Side-chain preferences of a nanobody against a Katanobacteria deaminase domain

The target is a CMP/dCMP-type deaminase domain-containing protein from Katanobacteria, and the sequence used may be one domain of it.

Target sequence: MTISQNNHINNMKEACWACDSSNCVTKTGCAAVKNGKIILRAWNVILDEDISKVGTDLPERDYSVHAEANLVAKAEKEEVPLDGVVLYSVRYPCLDCARLIYQAGIKEIYYMFDMYTLGNVAEGFFREVGIPVWQISESEVWG

Starting nanobody sequence: EVQLVESGGGLVQAGGSLRLSCVASGIGRNMLFAAWYRQPPGNERDWVATIFAEHITYADSVKGRFTVSRDNAKNTLYLQMNSLEPEDTATYYCWDSFREIWGQGTLVTVSS

Here is the predicted structure of the unmutated complex.
Amino acid sequence: MTISQNNHINNMKEACWACDSSNCVTKTGCAAVKNGKIILRAWNVILDEDISKVGTDLPERDYSVHAEANLVAKAEKEEVPLDGVVLYSVRYPCLDCARLIYQAGIKEIYYMFDMYTLGNVAEGFFREVGIPVWQISESEVWG
Amino acid sequence: EVQLVESGGGLVQAGGSLRLSCVASGIGRNMLFAAWYRQPPGNERDWVATIFAEHITYADSVKGRFTVSRDNAKNTLYLQMNSLEPEDTATYYCWDSFREIWGQGTLVTVSS
Repeated sequence: MTISQNNHINNMKEACWACDSSNCVTKTGCAAVKNGKIILRAWNVILDEDISKVGTDLPERDYSVHAEANLVAKAEKEEVPLDGVVLYSVRYPCLDCARLIYQAGIKEIYYMFDMYTLGNVAEGFFREVGIPVWQISESEVWG
Repeated sequence: EVQLVESGGGLVQAGGSLRLSCVASGIGRNMLFAAWYRQPPGNERDWVATIFAEHITYADSVKGRFTVSRDNAKNTLYLQMNSLEPEDTATYYCWDSFREIWGQGTLVTVSS
């Protein structure tokens, strides 16, 4: 395992650890890396205003701010440019997040888990816009 | 195929203790990223505790009374429950956060 491979593993571990901050049942997390350094981390969240609404008319995922979207929003709020960033995400991004990732200038994605329930529906979009997406398996990260 | 199986539930008097187990089949060391939830009769599931790698967090209602631990060699997550109260009566579930799977649950009943 090379020094470069260890950096990918450590970055994916940071995305996993970000999940601990989530208030969702289904926890996701991500980390943005620029020039080999983690510059931001984010996780999915149910906003305080929506907590009582979950499960009344729509499932949790429809009320949650997804980790990737939250990362882009956090970067904007904190004035942190994402151009040329490599994203490490616990789960394959949904299509809406894929569009935000592209607009933010993120150039490359590593993920650990497929979207088992919905599938990796953003795969075609990433291919069309030229963003490479690579899987690092759970066993590669945590052994 | 991955399954989580909880065990160790039962009837216990208030002030008593129980230890729950959650055994994961078909997965390696994935129990590093897991949680315990509970569902009181007639209510929704409530979060109890989360373990991510070496970091463990607890709901305020159980902090100091419940302890999570794991045995990676056995792919087993434990919940030690001390000073049990009738309000702890629930079906207890383990949850694999990354694979989005629940166990079938184990019932804990705490009598007055």

The target site combines helical residues, including Cys16, Trp17, Asp20, Glu138 and Trp142, with loop residues such as Val25, Thr26, Lys27, Arg91 and Phe113. Numbering is sequential along each chain rather than by an antibody scheme. All structures and binding effects are computed from modelled interfaces, not measured. Each variant edits the incumbent, the best nanobody so far.

(1) The binder takes histidine in place of Arg29 in CDR1 and tryptophan in place of Phe98 in CDR3. Arg29 has no steady contact, while Phe98 lies against target Cys16, Val90, Met112 and Phe113. The pair is predicted to stabilize the complex and is carried forward. His29 hydrogen-bonds to target Glu138, and Trp98 keeps the old contacts while reaching target Glu138 and Trp142. The larger ring may fill the site better, although neither edit is tested alone.

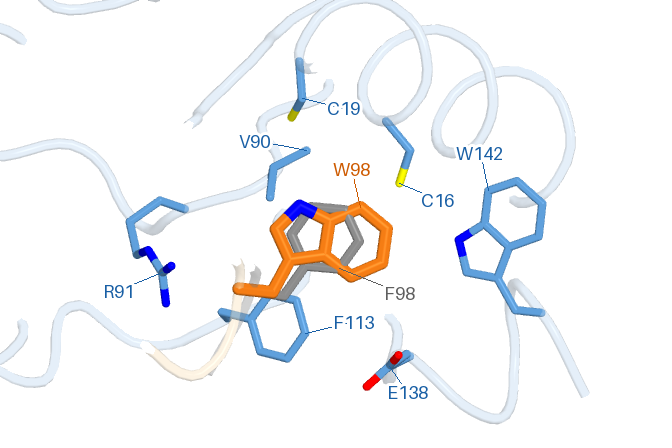
Tryptophan in place of Phe98 near target Cys16, Phe113 and Trp142, with the old side chain gray, the new orange and target residues blue. Each close-up shows one of several predicted models, with close polar atoms joined by dashes; the description keeps to bonds found in a majority of the models.

(2) This variant has tryptophan in place of Phe33, which touches target Cys19 and Lys27 from CDR1, and lysine in place of Arg99, which forms a salt bridge from CDR3 to target Glu138. It is predicted to bind far more weakly and is set aside. No reliable pose emerges, so crowding by the larger ring cannot be distinguished from a poorer salt bridge.

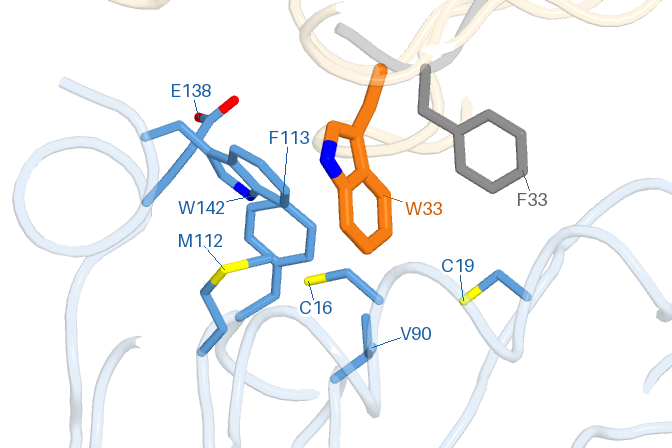
Tryptophan in place of Phe33, with target Cys16, Cys19 and Trp142.

(3) CDR3 receives phenylalanine in place of Trp98, which occupies the hydrophobic patch around target Phe113, and aspartate in place of Glu100, which touches target Thr26. The edits are predicted to destabilize the complex greatly, and the incumbent stands. The binder's placement becomes uncertain. Phe98 is tolerated in the starting design, so the shorter acid may share responsibility.

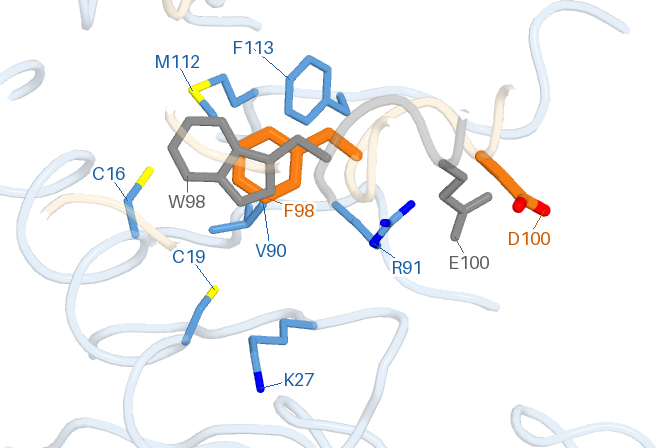
Phenylalanine in place of Trp98 and aspartate in place of Glu100, with target Lys27, Arg91 and Phe113.

(4) The edit is arginine in place of Phe52, a CDR2 ring resting on target Cys16, Trp17, Asp20 and Trp142. Much weaker binding is predicted, so phenylalanine stays. Arg52 forms a salt bridge with target Asp20 but loses the other partners, and binder His55 loses its hydrogen bond to that aspartate. A charge pair apparently cannot replace broad aromatic packing here.

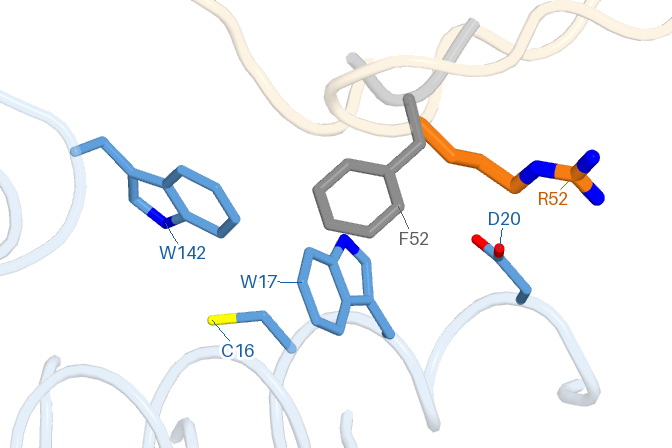
Arginine in place of Phe52, with target Cys16, Trp17, Asp20 and Trp142.

(5) Isoleucine in place of Leu32, the CDR1 neighbour of target Trp142, accompanies glutamate in place of Arg99, the partner of target Glu138. The variant is predicted to bind much more weakly and is dropped. Its contacts cannot be assigned with confidence. Repulsion between the glutamates is plausible, though the branched isoleucine may also matter.

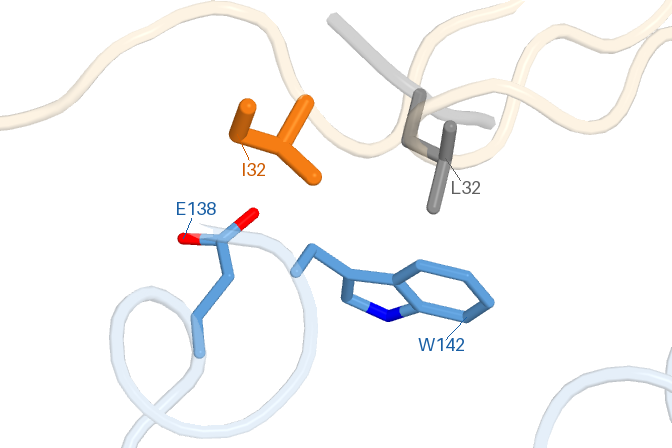
Isoleucine in place of Leu32, with target Glu138 and Trp142.

(6) Tyrosine stands in place of both Trp98, which spans target Cys16, Phe113 and Trp142, and Glu100, which touches target Thr26. A large destabilization is predicted, and neither edit is kept. The model finds no dependable arrangement. A hydroxyl may suit the hydrophobic patch poorly, or a ring may be too bulky at binder position 100.

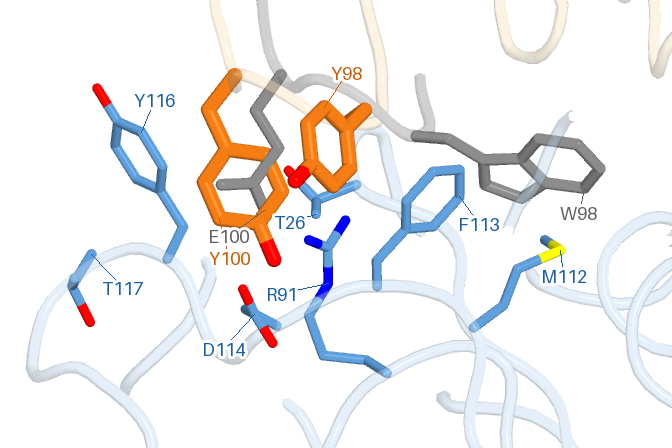
Tyrosine in place of both Trp98 and Glu100, with target Thr26, Arg91 and Phe113.

(7) The binder takes aspartate in place of Leu32 and phenylalanine in place of Trp98, two residues that both touch target Trp142. It is predicted to bind far more weakly, leaving the incumbent unchanged. No pose is trustworthy, but an added charge and a smaller ring could both reduce nonpolar contact with that tryptophan.

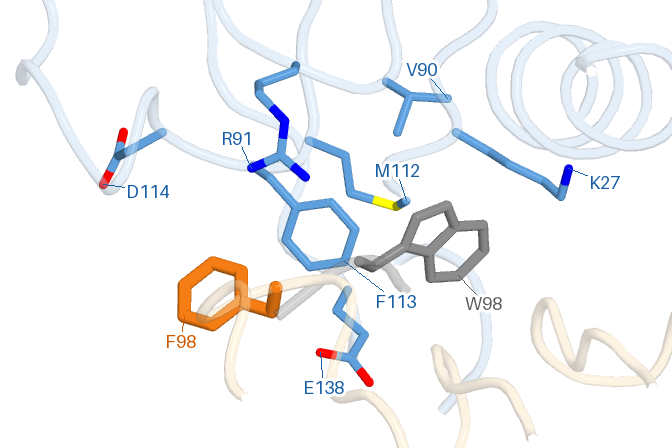
Phenylalanine in place of Trp98, with target Val90, Met112 and Phe113.

(8) CDR1 receives arginine in place of Asn30, which grazes target Glu138, and proline in place of Leu32, which rests on target Trp142. Predicted to bind more tightly, this variant becomes the incumbent. Arg30 hydrogen-bonds to the backbone of target Trp142, Pro32 preserves the packing there, and binder His29 gains contact with target Ser139. The new bond, a stiffer loop, or both could explain the gain.

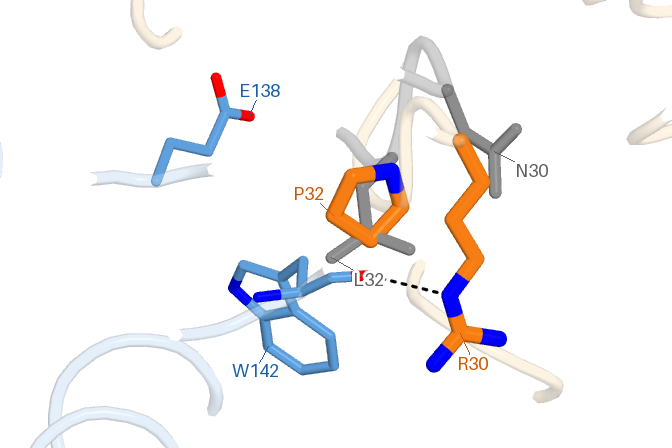
Arginine in place of Asn30 and proline in place of Leu32, with target Glu138 and Trp142.

(9) The edit is asparagine in place of Ala53, which brushes target Trp17 from CDR2. Predicted binding is essentially unchanged, and alanine is retained. Asn53 only skims target Trp142. Elsewhere, binder Arg99 meets target Phe113, and binder Glu100 trades contact with target Tyr116 for a salt bridge to target Arg91. The edited position seems peripheral.

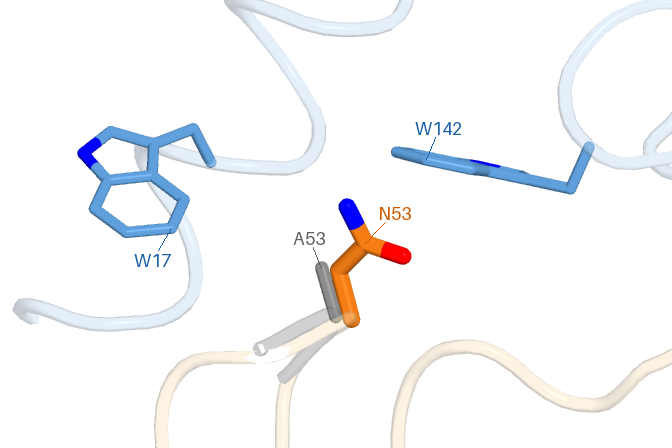
Asparagine in place of Ala53, with target Trp17 and Trp142.

(10) CDR3 takes proline in place of Ser97, which hydrogen-bonds to the backbone of target Val25 and Lys27. The edit is predicted to stabilize the complex and joins the incumbent. Pro97 lies against target Lys27, and their backbones share a hydrogen bond. Binder Arg99 reaches target Phe113, while binder Glu100 shifts its salt bridge from target Arg61 to Arg91. Similar neighbouring contacts bring no net gain in variant 9, suggesting that proline's own packing or rigidity matters.

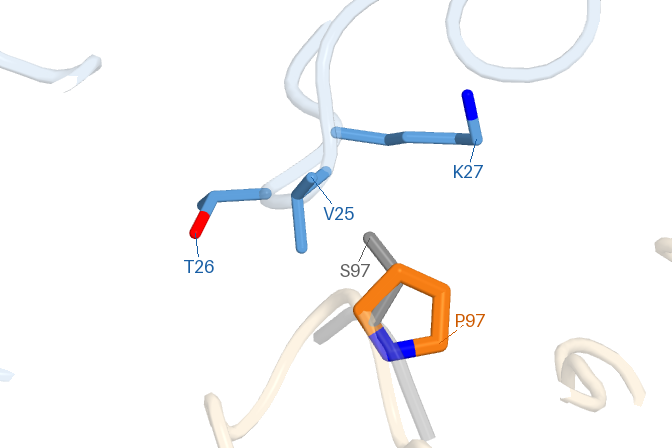
Proline in place of Ser97, with target Val25, Thr26 and Lys27.

(11) This variant has glutamine in place of Glu100, which hydrogen-bonds to target Thr26 and pairs with target Arg91. It is predicted to bind more weakly and is not adopted. Gln100 still touches the threonine but loses the hydrogen bond and the salt bridge. Because the side chains are similar in size, the carboxylate probably makes the difference.

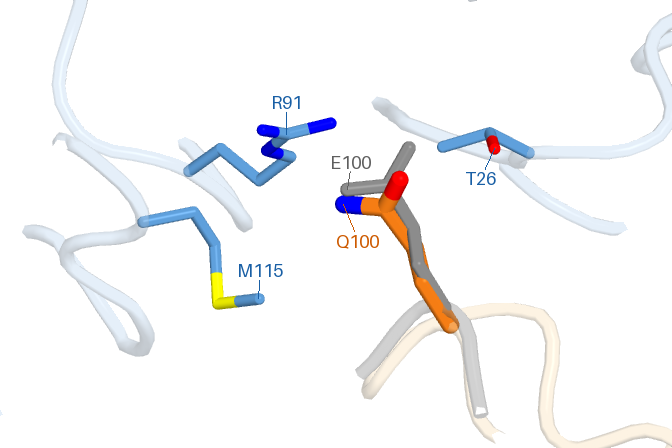
Glutamine in place of Glu100, with target Thr26, Arg91 and Met115.

(12) CDR2 receives valine in place of Thr50, which scarcely reaches target Lys27, and tyrosine in place of Phe52, which contacts target Cys16, Trp17, Asp20 and Trp142. Together they are predicted to destabilize the complex severely, and both are discarded. The binding geometry is unresolved. The added hydroxyl may lack room, but an effect of valine cannot be excluded.

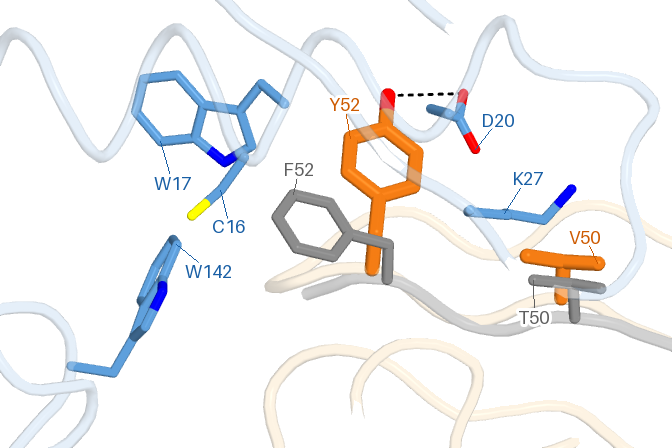
Valine in place of Thr50 and tyrosine in place of Phe52, with target Trp17, Asp20 and Lys27.

(13) Tryptophan in place of Pro32, beside target Trp142, comes with glutamate in place of Phe33, beside target Cys19 and Lys27. The prediction is much weaker binding, so the incumbent holds. No convincing pose results. The loop may be disturbed by extra bulk, by exchanging a ring for a charge, or by both.

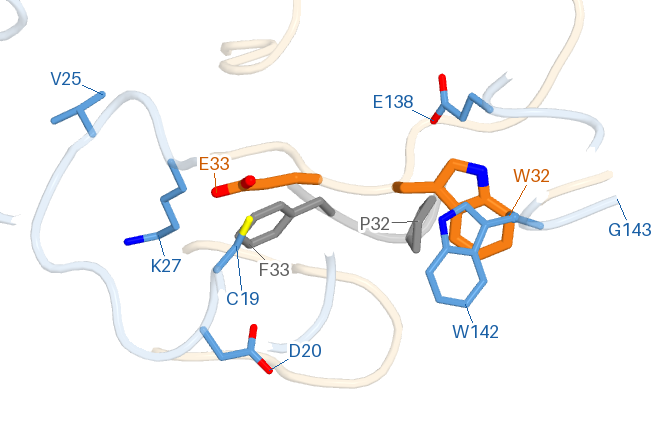
Tryptophan in place of Pro32 and glutamate in place of Phe33, with target Cys19, Lys27 and Trp142.

(14) The edits are isoleucine in place of His55, which touches target Trp17 and hydrogen-bonds to target Asp20 from CDR2, and asparagine in place of Glu100, the partner of target Thr26 and Arg91. The variant is predicted to bind far more weakly and is rejected. Target Trp17 and Thr26 remain engaged, but the new residues miss Asp20 and Arg91, and binder Tyr37 and Trp95 lose interactions with target Val25. The lost polar bonds probably contribute, in unknown proportions.

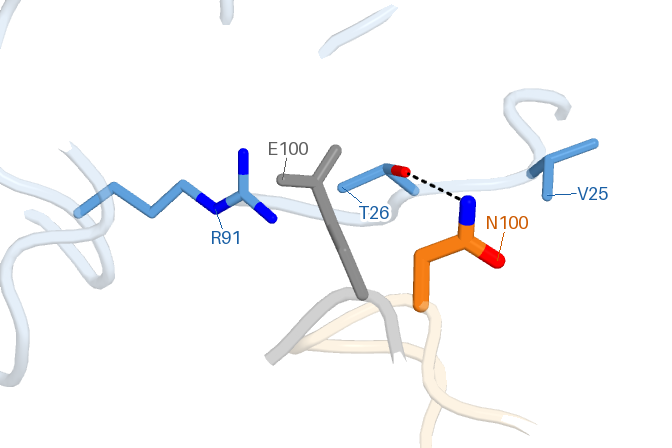
Asparagine in place of Glu100, with target Val25, Thr26 and Arg91.

(15) Glycine stands in place of both Thr50 and Glu54, CDR2 residues that lightly touch target Lys27 and Trp17, respectively. This is predicted to destabilize the complex markedly, and the incumbent remains. Neither glycine makes steady contact, and binder Ala53 and His55 lose their packing against target Trp17. Such marginal original contacts hardly explain the loss, which may reflect a more flexible loop.

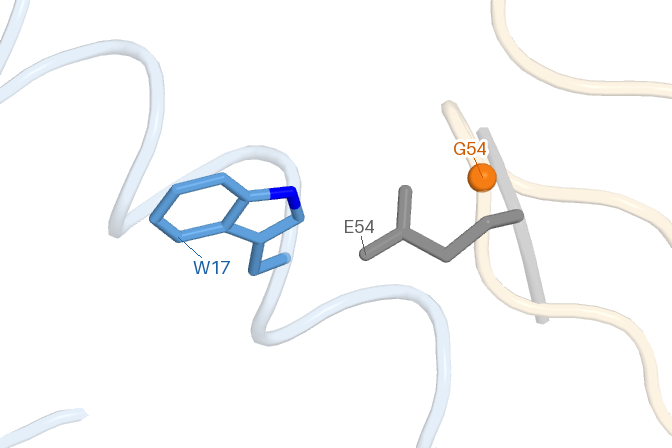
Glycine in place of Glu54, with target Trp17.

(16) The binder takes threonine in place of Pro97, which holds target Lys27 through packing and a backbone hydrogen bond. Binding is predicted to weaken sharply, so proline stays. Thr97 loses both interactions and bonds through its backbone to target Arg91, while binder Arg99 leaves target Phe113. Serine and threonine both trail proline, consistent with its ring setting a favorable CDR3 shape.

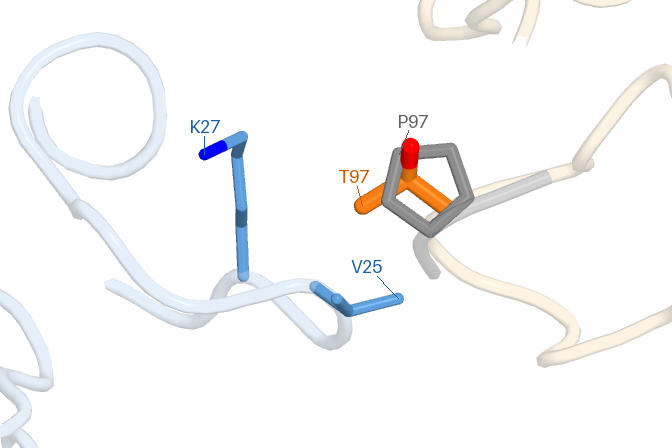
Threonine in place of Pro97, with target Val25 and Lys27.

The best design overall is variant 10, which carries His29, Arg30, Pro32, Pro97 and Trp98. It is predicted to bind far more tightly than the starting nanobody, with a confidently modelled interface.

Final sequence: EVQLVESGGGLVQAGGSLRLSCVASGIGHRMPFAAWYRQPPGNERDWVATIFAEHITYADSVKGRFTVSRDNAKNTLYLQMNSLEPEDTATYYCWDPWREIWGQGTLVTVSS

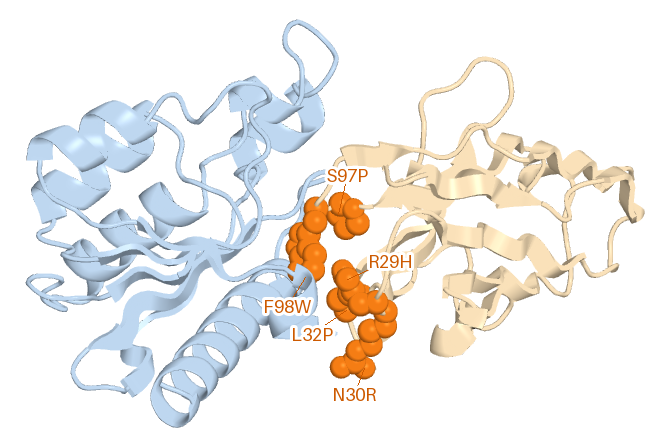
The whole final complex, with the target pale blue, the binder pale orange and side chains that differ from the start as orange spheres.

The predictions favor a binder with aromatic residues against target Cys16 and Trp142: phenylalanine at position 52 and, on evidence from paired edits, tryptophan at 98. They also favor proline at 97 beside target Lys27, and glutamate at 100 facing target Thr26 and Arg91. Binder His29, Arg30 and Pro32 suit the region from target Glu138 to Trp142, although each is supported only in combination. The same caution applies to retaining binder Phe33, His55 for target Asp20, and Arg99 for target Glu138. Binder Tyr37, Trp95 and Trp102 surround target Val25 but are untested. The predictions disfavor arginine at binder position 52, threonine at 97, neutral amides at 100 and paired glycines at 50 and 54.